Our starting design is a minibinder of 69 residues, and it lies along the edge of a β-sheet in a bacterial Dabb family protein. The structures I describe are generated by modelling, and every effect on binding is predicted from them rather than measured.

Here is the target: MALPPESSAAAVGLRVVACAAMIRHIVMWKLKGPTAEDRRAQAEQARQALLGMFGQVPGLTKMEVGIGLTSGEQEADLVLTTTHDSWQALAEYSEHPAHEPAKKLIGQLRTERRVVDYEL

And here is the starting binder: ADELTDEDAIKFGLAAFDFDKNGDGYVRFKFKTSNGKVVRASAYRDTDDDDDDDARRRRRRRRRRRAWA

This is the structural model for those sequences.
């Protein structure tokens, strides 16, 4: 039985602690509006709330908000892409008071939420 | 080919409910790419007229514990 290559990496962690991965946080929502026009208006309202928090959250270094997205048969009405300094910074973002207005607004507007977080 | 890009992450996230084998409107999973990078994904379906009070309660409780934006 061969050991995984990763199991022999104990000595590797010795040097690179300072290179903790930044995190890309991508959230995709579908919105409640009955027409495309209604959903676009809701997306713009949510976009403004999201952009309003940028610059107020430690470790949040990038924020982009897109309206309308398709990929084959899949789509989202609103997409947030952020970059955080670490997994801890992302966790603190989720609890930060500046995040709350967008969280409440989007929670009332959405029917679906999809999230992918990955190390850069 | 194992490194995730923003475009790949978006496609993966948009297809997330394909991984909901039980059909309960909730998916969560975590894995490492071949180069050791951690990926975490989750998806929730929250509808105006949830069909199941129990599923609705589970989704509400889980959302109280999570980042939404």
């Amino acid at each position: 039985m061969a050991l995984p290559p990763e199991s022999s990496a104990a000595a590797v962690g010795l040097r690179v602690v300072a290179c903790a991965a930044m995190i890309r946080h991508i959230v995709m929502w579908k919105l409640k509006g009955p027409t495309a026009e209604d959903r676009r208006a809701q997306a713009e309202q949510a976009r403004q709330a999201l952009l309003g928090m940028f610059g107020q959250v430690p470790g949040l270094t990038k924020m982009e908000v897109g309206i309308g997205l398709t990929s084959g048969e899949q789509e989202a009405d609103l997409v947030l892409t952020t970059t955080h300094d670490s997994w801890q910074a992302l966790a603190e973002y989720s609890e930060h008071p500046a995040h709350e207005p967008a969280k409440k607004l989007i929670g009332q507007l959405r029917t679906e939420r999809r999230v992918v977080d990955y190390e850069l | 080919a194992d490194e995730l890009t923003d475009e790949d992450a978006i496609k993966f996230g948009l297809a997330a409910f394909d991984f909901d084998k039980n059909g309960d409107g909730y998916v969560r999973f975590k894995f490492k790419t071949s180069n050791g990078k951690v990926v975490r994904a989750s998806a929730y379906r929250d509808t105006d007229d949830d069909d199941d009070d129990d599923a609705r309660r589970r989704r509400r409780r889980r959302r109280r514990r999570r980042a939404w934006a």

The binder's second strand pairs, backbone to backbone, with the target strand running from T111 to E119. Its first helix lies alongside, covering the target's I26, M28, V116 and Y118 and reaching R24 and R114. We make each mutant from the best design so far, which I call the reference, and compare the two.

We begin with F17Q, and this binder is predicted to hold the target far more loosely. In the reference, F17 in the first helix rests against the target's R114. An aromatic ring offers arginine a broad, flat surface, which the smaller, polar glutamine lacks. The mutant has no reliable bound pose, so I can only infer that the ring matters. We keep F17.

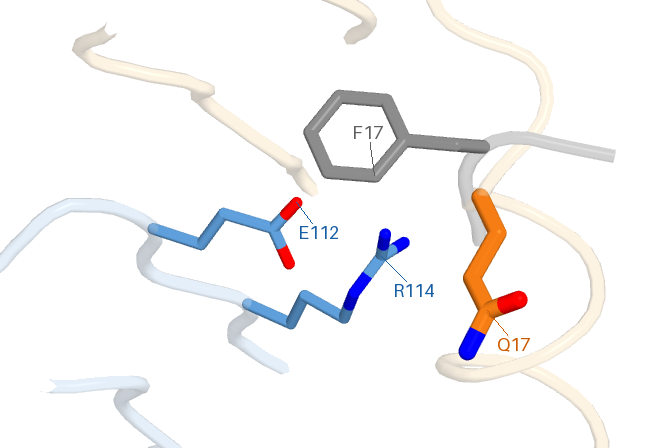
F17Q near the target's E112 and R114, with the old side chain in gray, the new one in orange and target residues in blue. Here and below, any dashes link polar atoms that lie close in one sampled model; the description keeps to bonds found in a majority of the models.

Next come R40E and D46F, and as a result the predicted affinity drops steeply. R40, on the binder's pairing strand, lies against the target's W87 and forms a salt bridge with D117. D46, in the following loop, makes a backbone hydrogen bond with the target's T111. Glutamate at 40 would put an acid opposite an acid, which is a plausible problem. But the modelling cannot place this mutant with confidence, and either mutation could be responsible. We take neither forward.

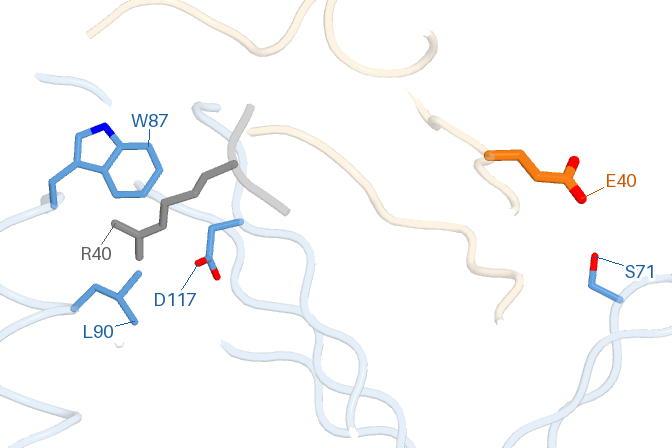
R40E, laid onto the reference pose, with the target's S71, W87, L90 and D117.

Now we score K37M with A43R, and the computed verdict is strongly detrimental. The binder's K37 sits at one end of the strand pairing, against the target's E119 and L120, and hydrogen-bonds to the L120 backbone. Toward the other end, the binder's A43 touches the target's R114. Methionine gives up lysine's charged tip, while arginine brings bulk and positive charge next to another arginine. Both could hurt, and with no dependable pose we cannot separate them. The reference stands.

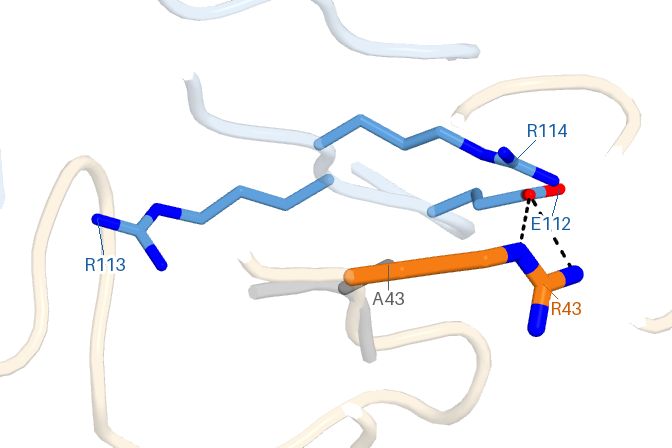
A43R beside the target's E112, R113 and R114.

Taken as a pair, A1S and L4M appear to favor binding in the prediction. Both lie in the loop that opens the binder. Position 1 has no lasting contact with the target as alanine or as serine, and methionine at 4 leans on the target's Y118 just as leucine did. The more flexible methionine may settle better against that ring, but the contacts don't explain the gain or assign it to either mutation. This mutant becomes our reference.

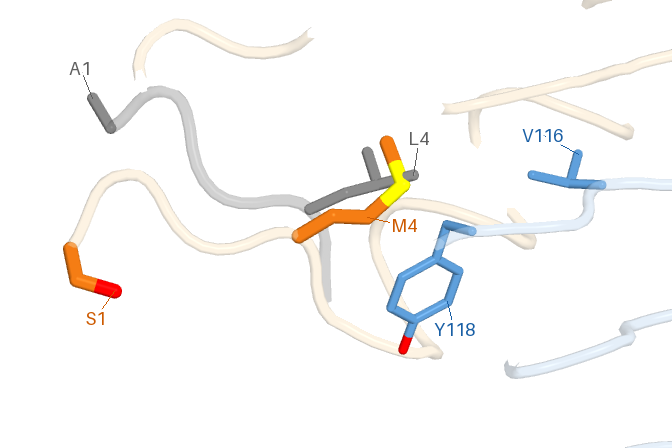
L4M and A1S, shown with the target's V116 and Y118.

Once D46E is made, the modelled interaction is badly undermined. In the current reference, the binder's D46 only grazes the target's T111, and glutamate keeps the charge while adding a single methylene. Yet no convincing pose emerges. The short aspartate may help shape the loop as it leaves the strand, which would also fit the earlier result that included D46F, but the contacts don't tell us. We stay with aspartate.

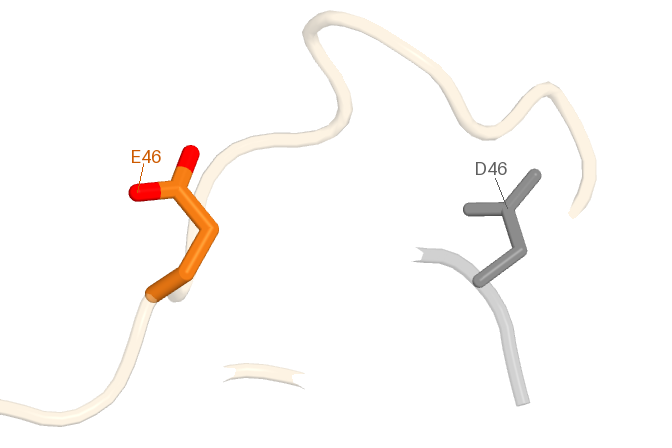
D46E, laid onto the reference pose, with no target residue near enough to draw.

With A41G, the binder is expected to bind much more loosely. A41 sits in the middle of the pairing strand, in only light contact with the target's V115 and V116, and the mutant finds no settled position. Glycine removes the methyl group and frees the backbone, so my inference is that it loosens a strand that needs to stay extended. A41 remains.

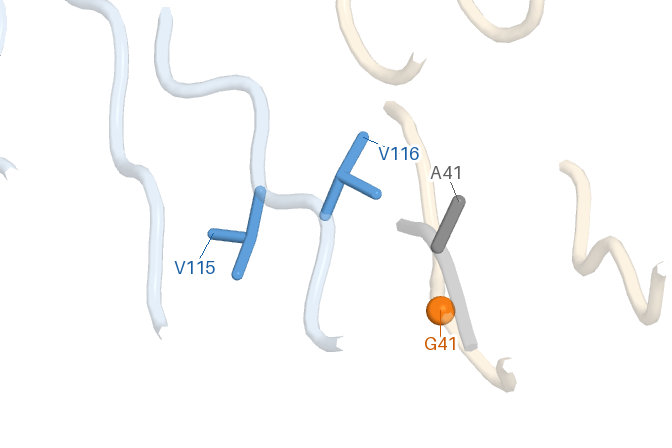
A41G, laid onto the reference pose, opposite the target's V115 and V116.

As a result of L14N, computed affinity falls sharply. L14, in the binder's first helix, nestles against the target's M28, Q74 and E75, while its backbone hydrogen-bonds to R114. Asparagine is roughly similar in shape, but it is polar, costly to bury and less comfortable in a helix. The mutant yields no trustworthy pose, which suggests that nonpolar packing counts here. We keep the leucine.

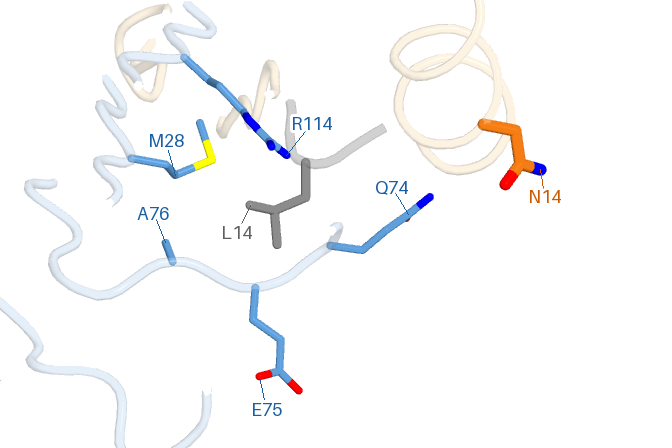
L14N, laid onto the reference pose, among the target's M28, Q74, E75 and R114.

We then score V38T with R59Y, and the prediction is heavily detrimental. On the binder's strand, threonine does what valine did, touching the target's W87 and E119 and keeping the backbone hydrogen bonds with E119. Position 59, in the second helix, has no steady hold on the target before or after. New contacts even appear, from the binder's Y44, W68 and A69 to the target's R110, R113 and H25, respectively. So the contacts don't account for the loss, and added contacts need not mean a better design. The reference is unchanged.

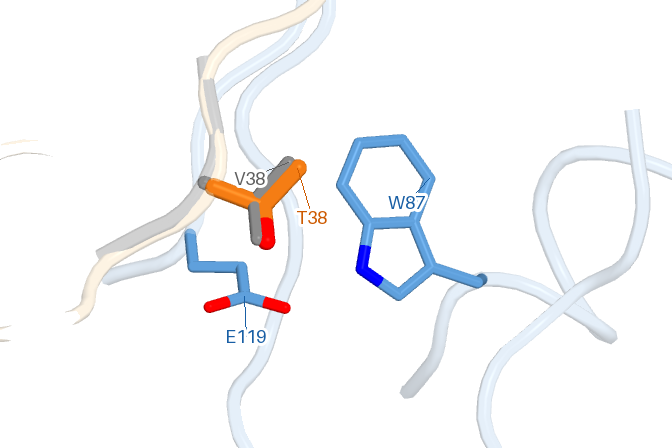
V38T against the target's W87 and E119.

Taken on its own, L14Y appears to disfavor binding strongly in the model. The binder again gives up the leucine that fits against the target's M28, Q74 and E75, and again no reliable pose is found. Tyrosine offers plenty of nonpolar surface, but it is larger, more rigid and tipped with a hydroxyl. Reading this alongside asparagine, I infer that the site prefers a medium-sized, wholly nonpolar side chain. L14 stays.

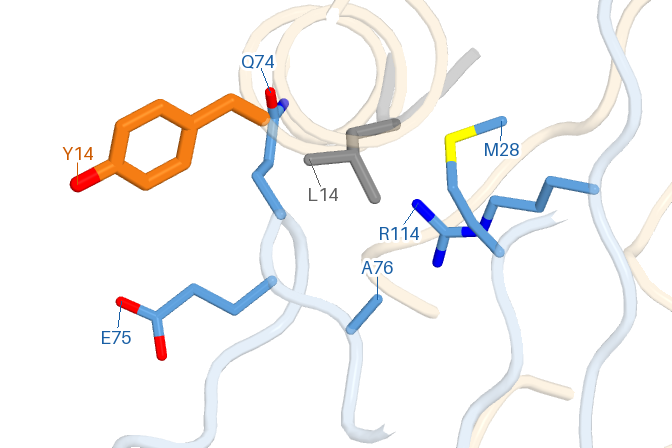
L14Y, laid onto the reference pose, among the target's M28, Q74, E75 and R114.

Once D6Q and A9I are made, the predicted interaction is greatly weakened. Both sit in the binder's first helix. D6 forms a salt bridge with the target's R24, touches I26 and hydrogen-bonds to Y118 through both backbone and side chain. Glutamine still hydrogen-bonds to R24 and Y118, but loses the charge pairing and the backbone bond. Isoleucine at 9 meets the target's V116 and Y118 as alanine did, while the binder's M4 comes off Y118 and L14 comes off the target's E75. The missing charge could be the cause, or the added bulk could be nudging the helix. We drop both.

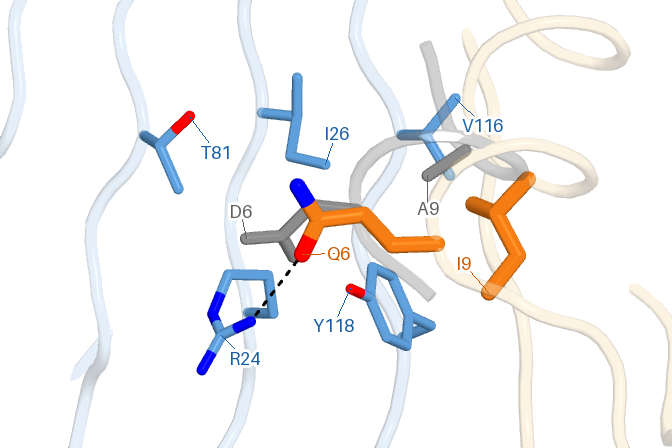
D6Q and A9I with the target's R24, I26, V116 and Y118.

Now I10L with K37Y, and this binder is predicted to bind far more loosely. I10, in the helix, covers the target's I26 and M28, and leucine would present the same atoms with different branching. K37, on the strand, lies along the target's E119 and bonds to the backbone of L120, and tyrosine removes its positive charge. The mutant's placement is too uncertain to read. Both mutants that replace K37 fare poorly, but each carries a second mutation, so the lysine's importance remains a suspicion. We keep I10 and K37.

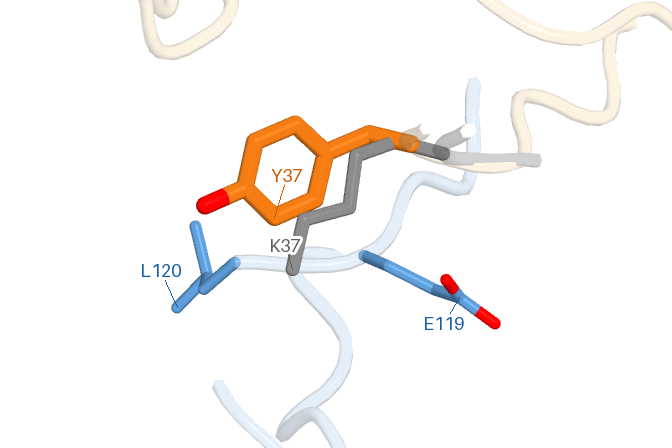
K37Y beside the target's E119 and L120.

As a result of V38T and Y44D, predicted affinity increases. Threonine at 38 again preserves valine's contacts with the target's W87 and E119. Farther along the binder's strand, Y44 offered a backbone hydrogen bond to the target's R113. Aspartate keeps that bond and adds salt bridges to the target's R110 and R113, although the binder's L14 loses touch with E75. An acid facing these arginines is the natural explanation, but neither mutation is tested alone. We carry both into the new reference.

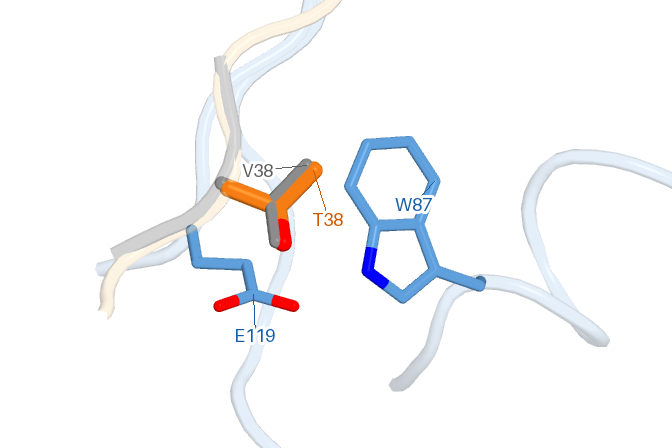
V38T with the target's W87 and E119.

We score T38V with D54E, and the computed verdict is severely detrimental. The binder's T38 touches the target's W87 and pairs with E119, whereas D54, in the second helix, has no regular contact with the target. This mutant cannot be placed reliably. It is tempting to conclude that threonine is essential, but valine made the same contacts in earlier references, and D54E comes with it here. The contacts leave this result unexplained, and we retain T38 and D54.

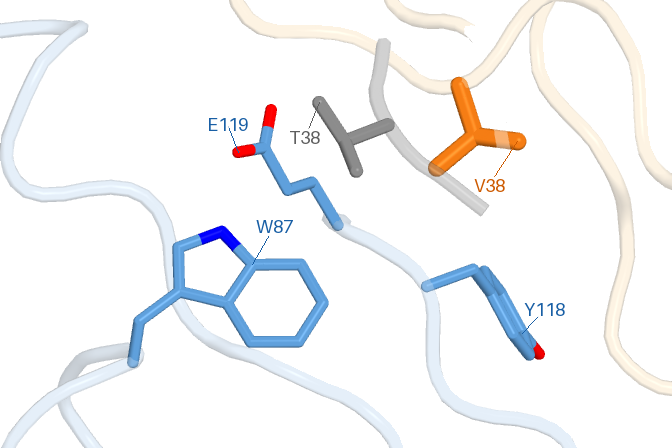
T38V near the target's W87, Y118 and E119.

Taken together, D6G and R66K appear to work strongly against predicted binding. Glycine at 6 keeps only the backbone hydrogen bond to the target's Y118. The salt bridge with R24, the packing on R24 and I26, and the side-chain bond to Y118 all go, and glycine also tends to loosen a helix. In the binder's tail, R66 only brushed the target's R113, and lysine makes no steady contact. The binder's D46 regains its backbone bond with T111, evidently without making up the loss. As with D6Q, I suspect the missing aspartate, though neither mutant isolates it. We adopt neither mutation.

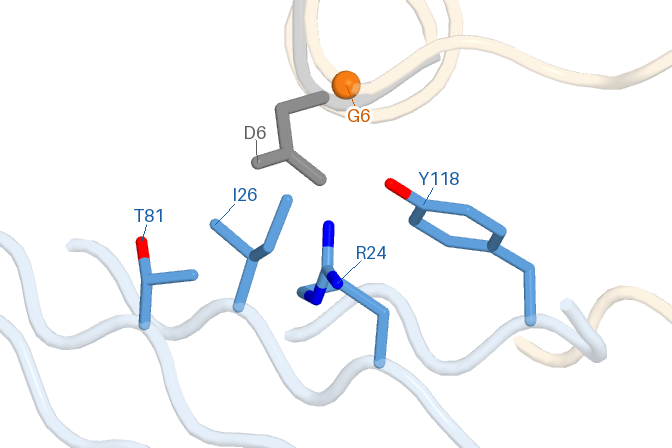
D6G with the target's R24, I26, T81 and Y118.

Once F12I is made, the modelled interaction is strengthened. F12, in the binder's first helix, hardly reaches the target's V116, whereas isoleucine packs against it. Elsewhere, the binder's D46 makes its backbone bond with T111, and I10 loses contact with the target's I26. This is a single mutation, so it earns the credit, probably because a compact, branched side chain fits the valine better than a flat ring does. This is our new reference.

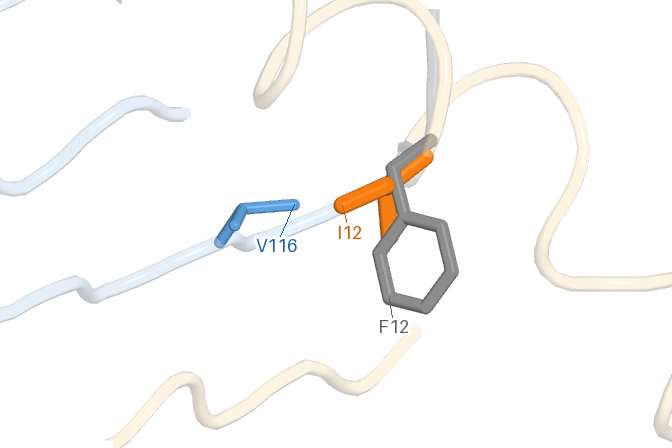
F12I next to the target's V116.

With D44E, the binder is expected to bind about as tightly as the reference. In that reference, the binder's D44 forms a salt bridge with the target's R110 and a backbone bond with R113. Glutamate keeps both and adds some packing on R110. Arginine is long and flexible, so it can presumably meet an acid of either length. With no clear gain, we keep D44.

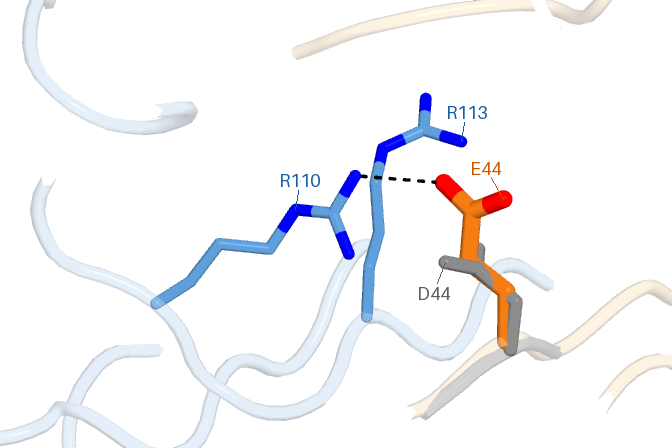
D44E facing the target's R110 and R113.

As a result of D52A, predicted affinity holds about level. Position 52 lies in a binder loop and has no lasting contact with the target as either residue, so its charge seems dispensable. The backbone bond from the binder's D46 to the target's T111 disappears with no evident cost. The reference stays as it is.

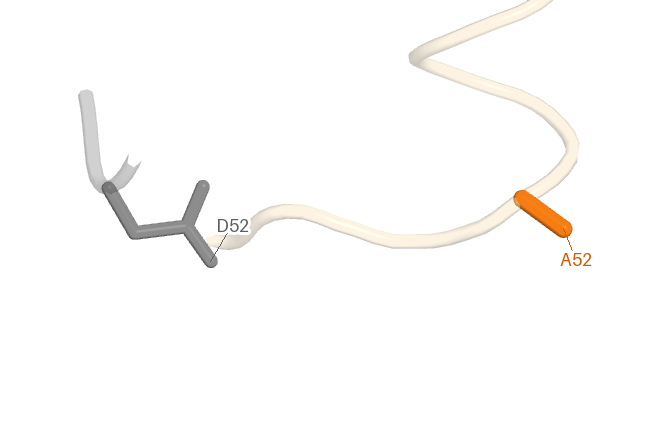
D52A, with the reference laid onto the mutant's pose and no target residue near enough to draw.

That leaves the F12I mutant as our best design overall. It carries A1S, L4M, F12I, V38T and Y44D, has a confidently modelled interface, and is predicted to bind far better than the starting design.

Here is its sequence: SDEMTDEDAIKIGLAAFDFDKNGDGYVRFKFKTSNGKTVRASADRDTDDDDDDDARRRRRRRRRRRAWA

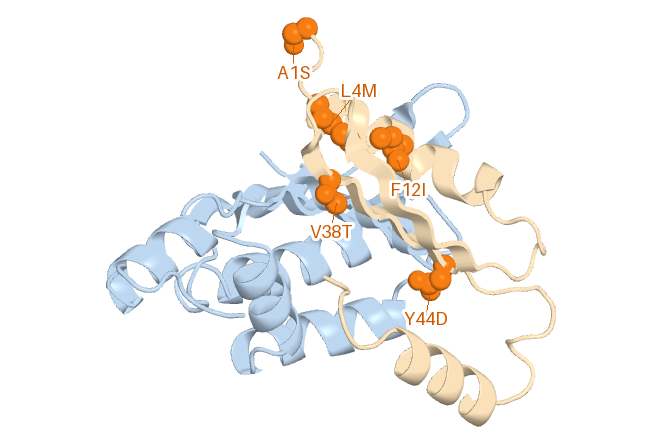
The whole final complex, with the target in pale blue, the binder in pale orange and the side chains that differ from the start as orange spheres.

So what does this target want from a binder? The predictions favor a firm strand, binder residues 37 to 46, paired along the target's T111 to E119, with alanine rather than glycine at 41 and the short aspartate at 46. They favor charges that complement the target along that strand: an acid of either length at 44 facing R110 and, on evidence from paired mutations only, arginine at 40 facing D117 and lysine at 37 near E119 and L120. Position 38 makes its contacts with W87 and E119 as either threonine or valine.

On the binder's helix, the predictions favor closely fitted nonpolar side chains: isoleucine at 12 on the target's V116, leucine at 14 on M28, and phenylalanine at 17 on R114. The best design also keeps M4, A9 and I10 against the target's nonpolar surface, and aspartate at 6 looks valuable for engaging R24 and Y118, though none of these is tested alone. What the predictions disfavor is a polar or oversized residue at 14, glutamine in place of the ring at 17, glycine within the pairing strand, a longer acid at 46 and, more tentatively, like charges facing each other at 40 or 43.